# Interface substitutions in a nanobody against a PepSY domain protein

The target is a PepSY domain-containing protein from Bacillaceae.

Target sequence: MRKNFSILMITFMLLSVIGCEKNNDESIQGIAYASLTRTEQAALSDKHGVVKKVESIPNNATIFNKNYHKDKLYSVTFNGDNPEEKIVIYIDTKTNKKVGMIGGD

Starting nanobody, numbered sequentially along the chain: QLQLVESGGGLVQPGGSLRLSCEASGFTISSYGMGWYRQAPGKQRELVAFISRRGRTVYADSVKGRFTISRDNAKNTVYLQMNSLRPEDTAIYYCAAIRYGGADAQGYWGKGTPVTVSS

Predicted starting complex, target first:
């Protein structure tokens, strides 16, 4: 009984530590992936996008909210079937919303 | 010069089958996702089926289990097998070649082929 309780507590603590750091990137990836259309999702070579902190949405992007929080802005880059085909989603983590996009519908 | 040409539409009874074809000319479909869309009178154009370059498929819920999309890159052609057709499948069916990515995401559309499901 103590052994099972200790294993459960250790597992919970380890998941919490890993979850904090990985959960931030995974949370941002999840919001970005869910914002894609079904055909965009089907066109990806990998469900996981590369998350990067950025300062602005570039000029060639579609901007959905121009009042985004620059200090909380992230890009998520998904690779399409062709290596030259990328979809980039911009997430404002203060609101947890897509605020810009490159390469989608 | 760049074209998608649909064929195989027509009049069919409920419960019948049709096979639509879409042949591309002036470009190769191997670099594109391929889709079938339909538009009935007074309605918005809607996705019917999509197939990615790697063969991953998406279907509208209304056609799952009845319709099958396929591609033959060697023949530069995409197909839609339509089985168990219903009157609500009546529409103009459009082939599309869709490429995501970059600032210049591009798509090509066919002129459409009419499908009428009626007794």
């Amino acid at each position: 009984m103590r052994k099972n309780f200790s294993i459960l507590m250790i597992t919970f603590m380890l998941l919490s530590v890993i979850g904090c750091e990985k959960n931030n990137d995974e949370s941002i990836q999840g919001i970005a992936y869910a914002s894609l259309t079904r055909t965009e999702q089907a066109a990806l070579s990998d469900k996981h996008g590369v998350v990067k902190k950025v300062e602005s949405i570039p000029n060639n992007a579609t901007i959905f909210n121009k009042n985004y929080h620059k200090d909380k802005l992230y890009s998520v880059t998904f690779n399409g079937d062709n290596p030259e085909e990328k979809i980039v989603i911009y997430i404002d983590t203060k609101t947890n919303k897509k605020v810009g996009m490159i390469g989608g519908d | 010069q760049l074209q998608l040409v649909e064929s195989g539409g027509g009049l069919v009874q409920p419960g019948g089958s049709l096979r639509l074809s879409c042949e591309a000319s002036g470009f190769t479909i191997s670099s594109y996702g391929m889709g079938w869309y339909r538009q009935a009178p007074g309605k918005q154009r809607e996705l019917v089926a999509f197939i990615s370059r790697r063969g991953r498929t998406v279907y509208a819920d209304s056609v799952k289990g009845r319709f099958t999309i396929s591609r033959d890159n060697a023949k530069n052609t995409v197909y839609l097998q339509m089985n168990s057709l219903r009157p609500e499948d009546t529409a103009i069916y459009y082939c599309a070649a869709i490429r995501y990515g970059g600032a210049d995401a591009q798509g090509y559309w066919g002129k459409g082929t009419p499908v009428t499901v009626s007794s």

All structures here, and all gains, losses and neutral effects, are computational estimates rather than measurements.

## Trial 1: Ser52Val and Arg99His

With Ser52Val and Arg99His introduced, predicted affinity falls sharply from the starting baseline, and no reliable pose emerges. Ser52 in CDR2 only grazes target Ala42 and Ala43, whereas Arg99 in CDR3 forms salt bridges with target Glu84 and Glu85. A shorter, mostly neutral histidine probably cannot replace these, though valine may share the blame.

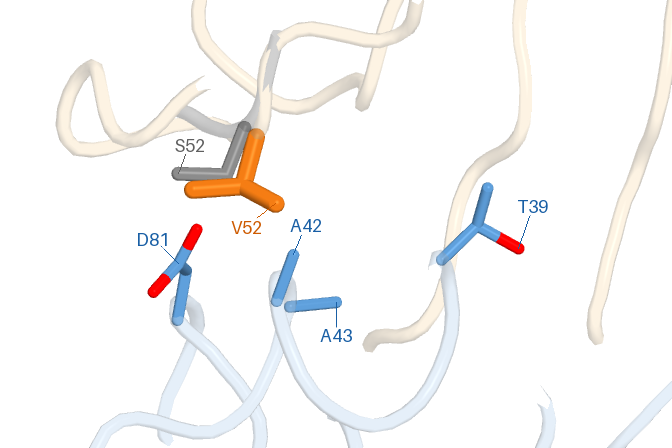
Ser52Val overlaid on the baseline pose near target Ala42 and Ala43, with the old side chain gray, the new one orange and target residues blue. In every panel, a dashed line is a polar contact in that particular model; the text follows the consensus of the predictions, so the two can differ.

## Trial 2: Ser31Arg and Tyr100Ser

For Ser31Arg with Tyr100Ser, predicted binding is much lower, with no dependable pose. Ser31 in CDR1 hardly reaches target Glu85. Tyr100 in CDR3, however, hydrogen-bonds to target Thr39 and Asp105 and rests against a patch including Glu40, Ala43 and Ile87. Serine would probably leave that space unfilled.

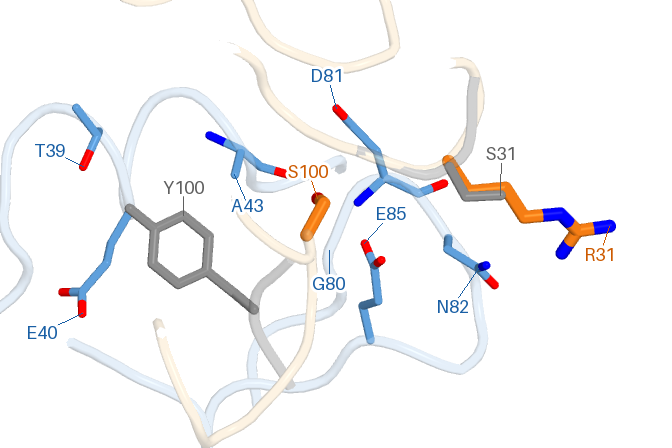
Tyr100Ser and Ser31Arg overlaid on the baseline pose near target Thr39, Ala43 and Glu85.

## Trial 3: Tyr100Phe and Gly101Ala

Tyr100Phe with Gly101Ala is predicted to hurt binding. Phenylalanine lacks the tyrosine's hydrogen-bonding hydroxyl, and alanine may restrict CDR3 where the Gly101 backbone bonds to that of target Gly103. The variant's pose is too uncertain to distinguish these explanations.

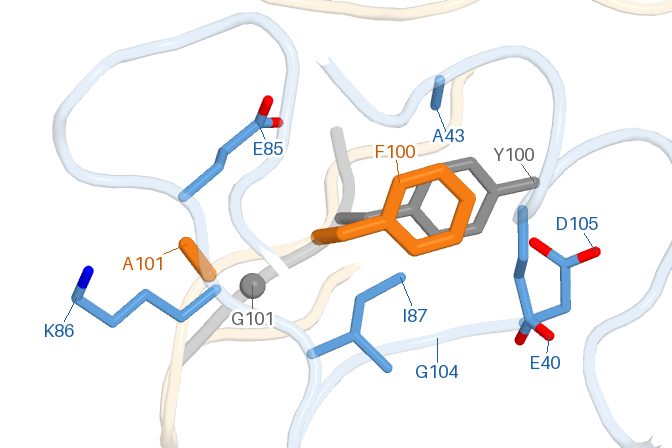
Tyr100Phe and Gly101Ala near target Glu40, Ile87 and Asp105.

## Trial 4: Arg54Lys and Arg56Tyr

With Arg54Lys and Arg56Tyr in CDR2, computed affinity drops steeply, and the binder cannot be placed reliably. In the baseline, Arg54 pairs with target Asp81, and Arg56 hydrogen-bonds to the target backbone at Ala42 and Leu44. Lysine's different geometry or tyrosine's rigid bulk could disrupt this arrangement.

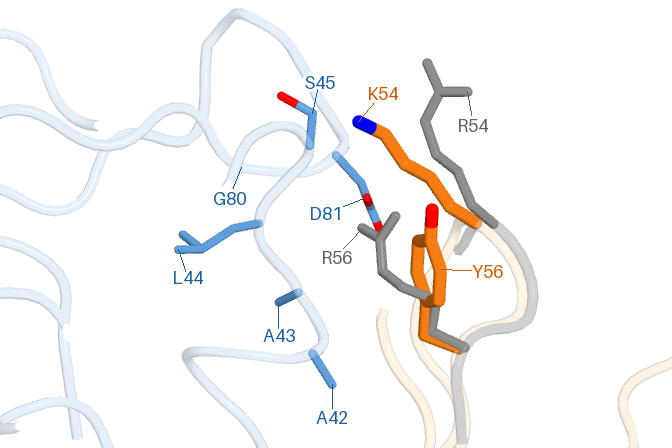
Arg56Tyr and Arg54Lys overlaid on the baseline pose near target Ala42, Leu44 and Asp81.

## Trial 5: Arg56Asn and Tyr100Phe

For Arg56Asn with Tyr100Phe, predicted binding is steady, and the baseline stays. Asn56 still bonds to the target backbone at Ala42, though not at Leu44. Phe100 loses the hydroxyl's hydrogen bonds but keeps the packing. This suggests that the ring matters most, and makes Gly101Ala the likelier problem in trial 3.

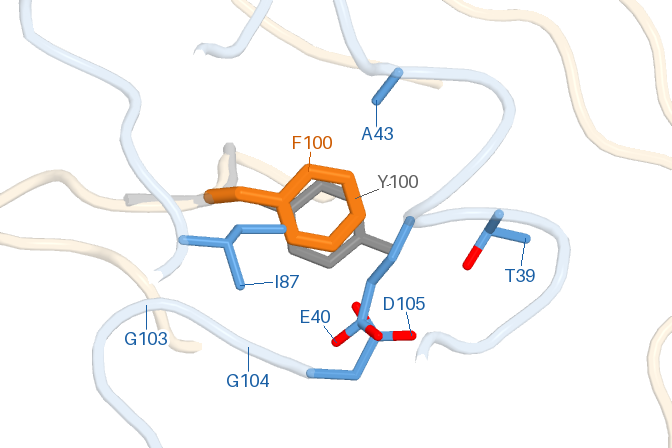
Tyr100Phe among target Thr39, Glu40, Ala43 and Ile87.

## Trial 6: Tyr59Asp and Arg99Leu

Tyr59Asp with Arg99Leu is expected to hurt binding badly, and yields no trustworthy pose. Tyr59 in CDR2 bonds to target Arg38 through its backbone, which aspartate could also do. Leucine cannot pair with target Glu84 or Glu85, so lost charge pairing is a plausible cause.

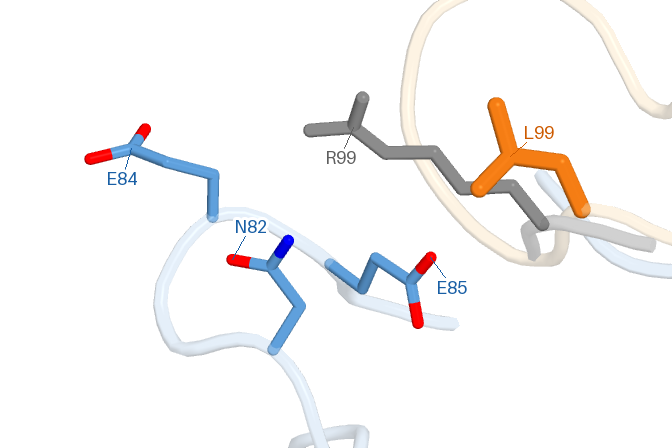
Arg99Leu near target Asn82, Glu84 and Glu85.

## Trial 7: Phe50His and Arg99Asn

With Phe50His and Arg99Asn introduced, modelled affinity falls sharply and the pose becomes uncertain. Phe50 in CDR2 covers target Thr39 and Ala42, whose methyl groups probably suit it better than polar histidine. Asn99 also removes the charge facing the target's glutamates, so either substitution could be responsible.

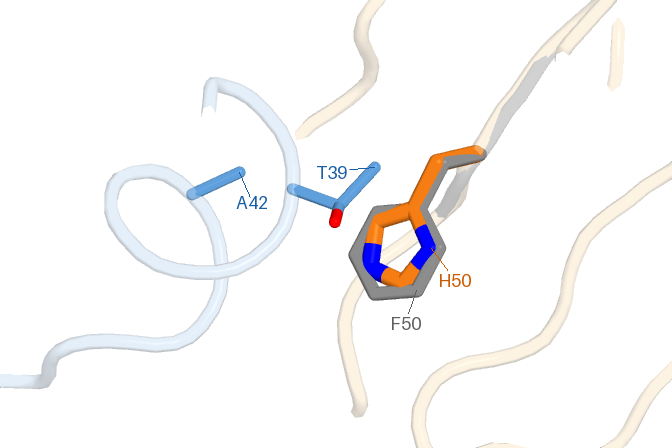
Phe50His overlaid on the baseline pose beside target Thr39 and Ala42.

## Trial 8: Phe50Asn and Arg56Ser

For Phe50Asn with Arg56Ser, predicted binding is far lower, with no convincing pose. Asparagine gives up the aromatic surface against target Thr39 and Ala42, while serine may be too short to reach the target backbone as Arg56 does.

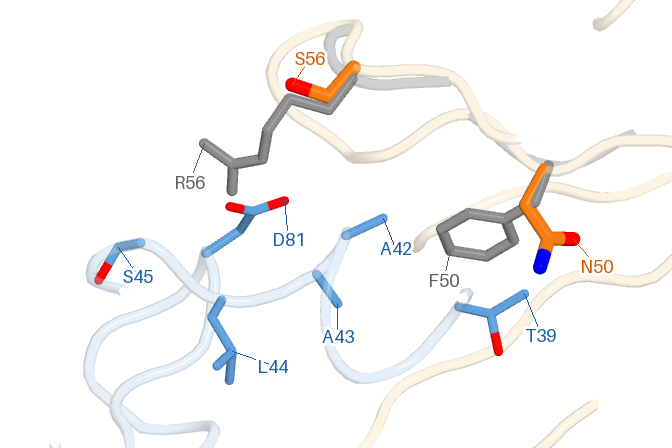
Arg56Ser and Phe50Asn overlaid on the baseline pose near target Thr39, Ala42 and Leu44.

## Trial 9: Tyr100Thr and Gly101Tyr

Tyr100Thr with Gly101Tyr greatly weakens predicted binding and leaves the pose unresolved. Moving the ring one position along CDR3 apparently cannot replace Tyr100's packing against the target helix around Glu40. It may also disturb the backbone bond to target Gly103.

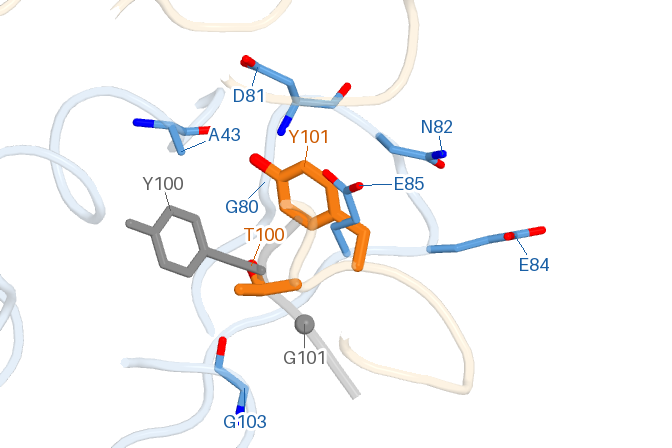
Tyr100Thr and Gly101Tyr overlaid on the baseline pose near target Ala43, Glu85 and Gly103.

## Trial 10: Arg53Tyr and Ala103Gln

With Arg53Tyr and Ala103Gln introduced, predicted affinity rises sharply. Arg53 in CDR2 only skims the target, whereas Tyr53 lies against the target loop at Asp81, Asn82 and Pro83. Binder Ser31 gains a hydrogen bond to target Asn82, and binder Ser52 and Arg54 gain bonds to target Asp81, although the Arg54 salt bridge goes.

In CDR3, Gln103 brushes target Asn60, where alanine makes no lasting contact. The ring's fit against the loop looks like the larger contribution, but it is not tested alone. Both substitutions enter the baseline.

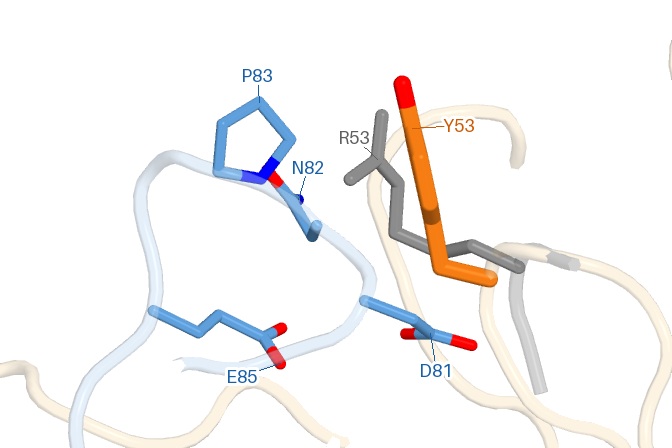
Arg53Tyr beside target Asp81, Asn82 and Pro83.

## Trial 11: Tyr59Phe and Gly107Tyr

For Tyr59Phe with Gly107Tyr, computed binding is higher. Phe59 keeps the backbone bond to target Arg38. In CDR3, Gly107 has no stable contact, but Tyr107 packs against target Asp105 and hydrogen-bonds to it, plausibly helping by widening the interface. Binder Gln103 also gains a bond to the target backbone at Asn60. Both substitutions are carried forward.

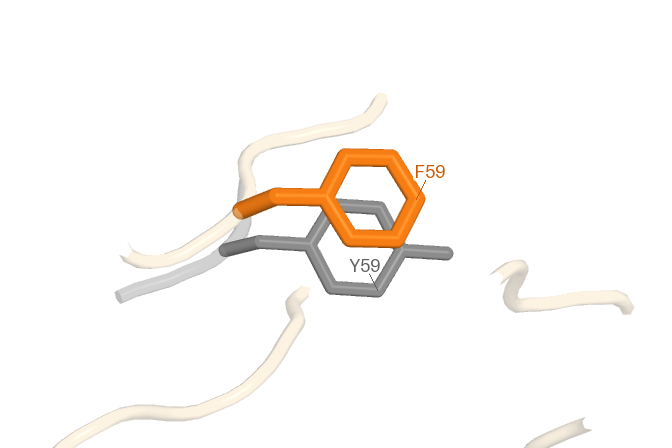
Tyr59Phe, with no target residue close enough to draw.

## Trial 12: Tyr53Asn and Phe59Arg

Tyr53Asn with Phe59Arg is predicted to hurt binding severely, and gives no reliable pose. Asparagine probably cannot cover target Asp81 through Pro83 as the ring does, and Arg59 may bring unfavorable positive charge near target Arg38.

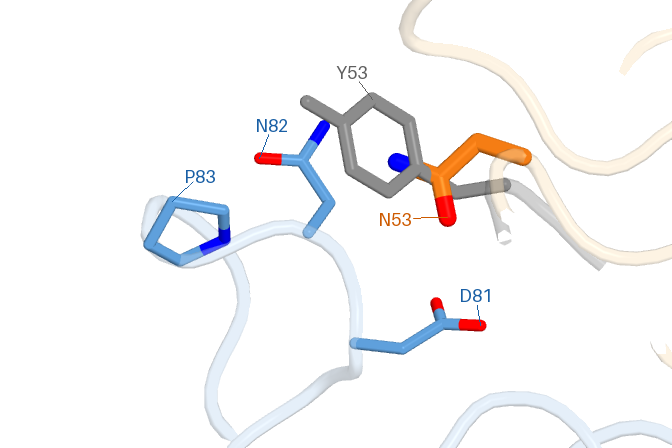
Tyr53Asn overlaid on the baseline pose beside target Asp81, Asn82 and Pro83.

## Trial 13: Arg54Tyr and Tyr107Arg

With Arg54Tyr and Tyr107Arg in place, predicted affinity falls steeply. Tyr54 abandons target Asp81 for Ala43, Leu44, Ser45 and the Gly80 backbone, while binder Ser31 and Ser52 lose their hydrogen bonds to the target loop. Arg107 trades the tyrosine's contacts for a salt bridge with target Asp105. The new contacts apparently cannot offset the looser hold on the loop.

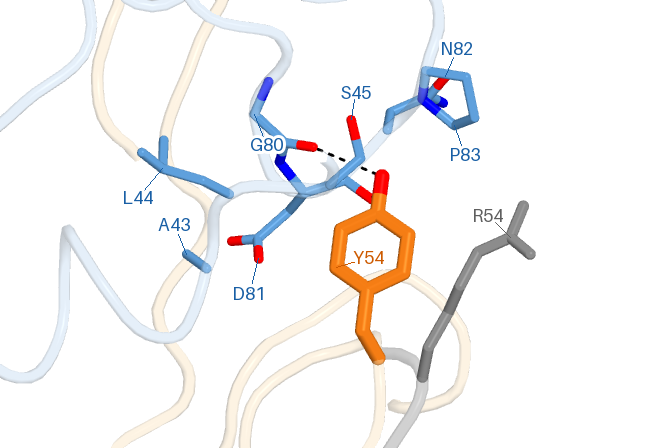
Arg54Tyr near target Leu44, Ser45, Gly80 and Asp81.

## Trial 14: Arg56Leu and Gln103Tyr

For Arg56Leu with Gln103Tyr, modelled binding is much lower. Leucine cannot make arginine's hydrogen bonds to the target backbone at Ala42 and Leu44. Tyr103 touches target Asn60 but loses glutamine's bond to its backbone, and binder Tyr53 slips off target Asn82 and Pro83. Exposed backbone at these sites seems to need well-placed polar partners.

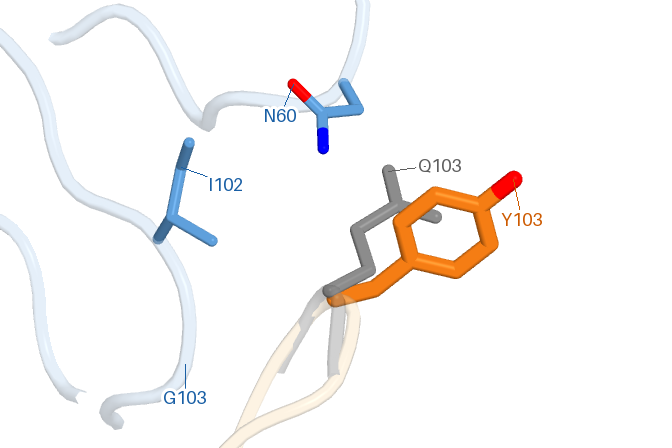
Gln103Tyr near target Asn60, Ile102 and Gly103.

## Trial 15: Tyr100Phe and Asp104Arg

Tyr100Phe with Asp104Arg neither helps nor hurts predicted binding, so the baseline stands. Phe100 keeps the ring packing, loses the hydrogen bond to target Thr39 and bonds through its backbone to target Glu85. In CDR3, Arg104 gives up aspartate's bond to target Thr62 and only grazes target Gly103 and Gly104. Neither lost bond appears essential.

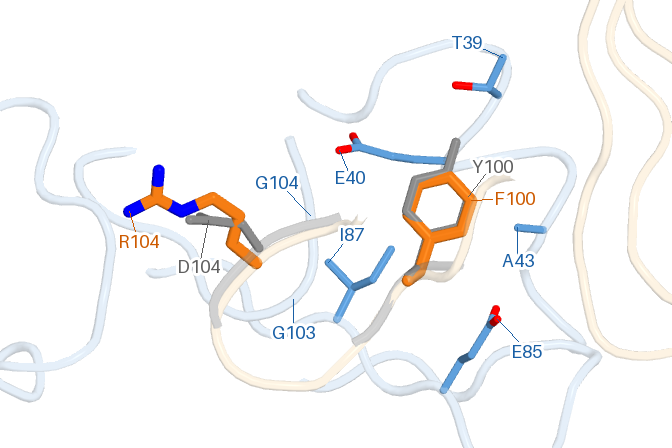
Tyr100Phe and Asp104Arg near target Thr39, Glu85, Ile87 and Gly104.

## Trial 16: Gly33His and Arg56Asn

With Gly33His and Arg56Asn introduced, predicted affinity rises. Gly33 in CDR1 makes no persistent contact, whereas His33 fits against target Ala43 and Glu85 and hydrogen-bonds to the glutamate, which binder Arg99 and Tyr100 stop packing against. Asn56 keeps the bond to target Ala42 but not Leu44. Since Arg56Asn belongs to a neutral pair in trial 5, histidine is the likelier contributor. Both join the baseline.

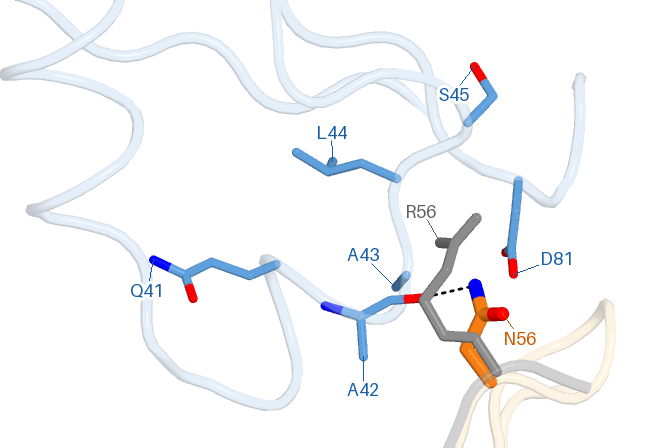
Arg56Asn near target Ala42, Ala43 and Leu44.

## Trial 17: Tyr53Arg and Gln103Gly

For Tyr53Arg with Gln103Gly, predicted binding is lower. Arg53 forms salt bridges with target Asp81 and Glu85, but the packing against Asn82 and Pro83 disappears, and binder His33 loses its hold on target Glu85. Glycine keeps the backbone bond to target Gly103 but forfeits glutamine's contacts with target Asn60. Extra charge pairing apparently does not repay these losses.

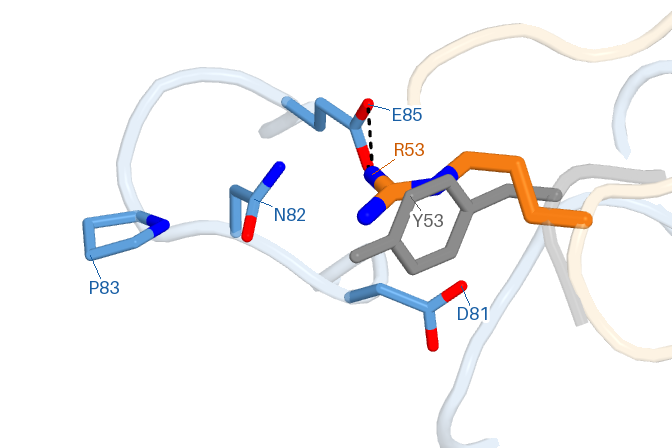
Tyr53Arg beside target Asp81, Asn82, Pro83 and Glu85.

## What this target wants from a binder

The best design comes from trial 16 and is predicted to bind far better than the start. It carries Gly33His, Arg53Tyr, Arg56Asn, Tyr59Phe, Ala103Gln and Gly107Tyr.

Final sequence: QLQLVESGGGLVQPGGSLRLSCEASGFTISSYHMGWYRQAPGKQRELVAFISYRGNTVFADSVKGRFTISRDNAKNTVYLQMNSLRPEDTAIYYCAAIRYGGQDAQYYWGKGTPVTVSS

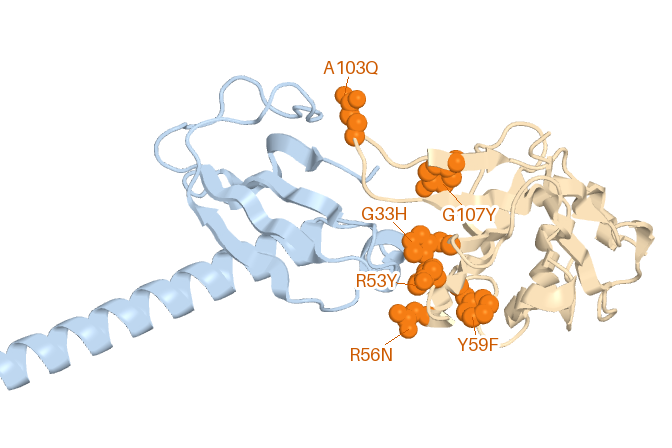
The final complex, with the target pale blue, the binder pale orange and side chains that differ from the start as orange spheres.

The substitutions come in pairs, so preferences at single positions are inferences. The predictions favor aromatic binder residues at 50 and 100 against the target helix around Thr39 to Ala43, with tyrosine or phenylalanine serving at 100. They also favor tyrosine at 53 against target Asp81 to Pro83, and at 107 against target Asp105.

Among the binder's polar residues, they favor Arg54 at target Asp81, Arg99 at target Glu84 and His33 at target Glu85. Asparagine or arginine at 56 and glutamine at 103 supply hydrogen bonds to the target backbone, and glycine looks safest at 101.

The predictions disfavor replacing the interface rings with small polar residues, removing the charge at 99, or putting leucine or tyrosine at 56. Although the site is acidic, variants that trade a well-packed tyrosine for an arginine salt bridge are computed to bind more weakly.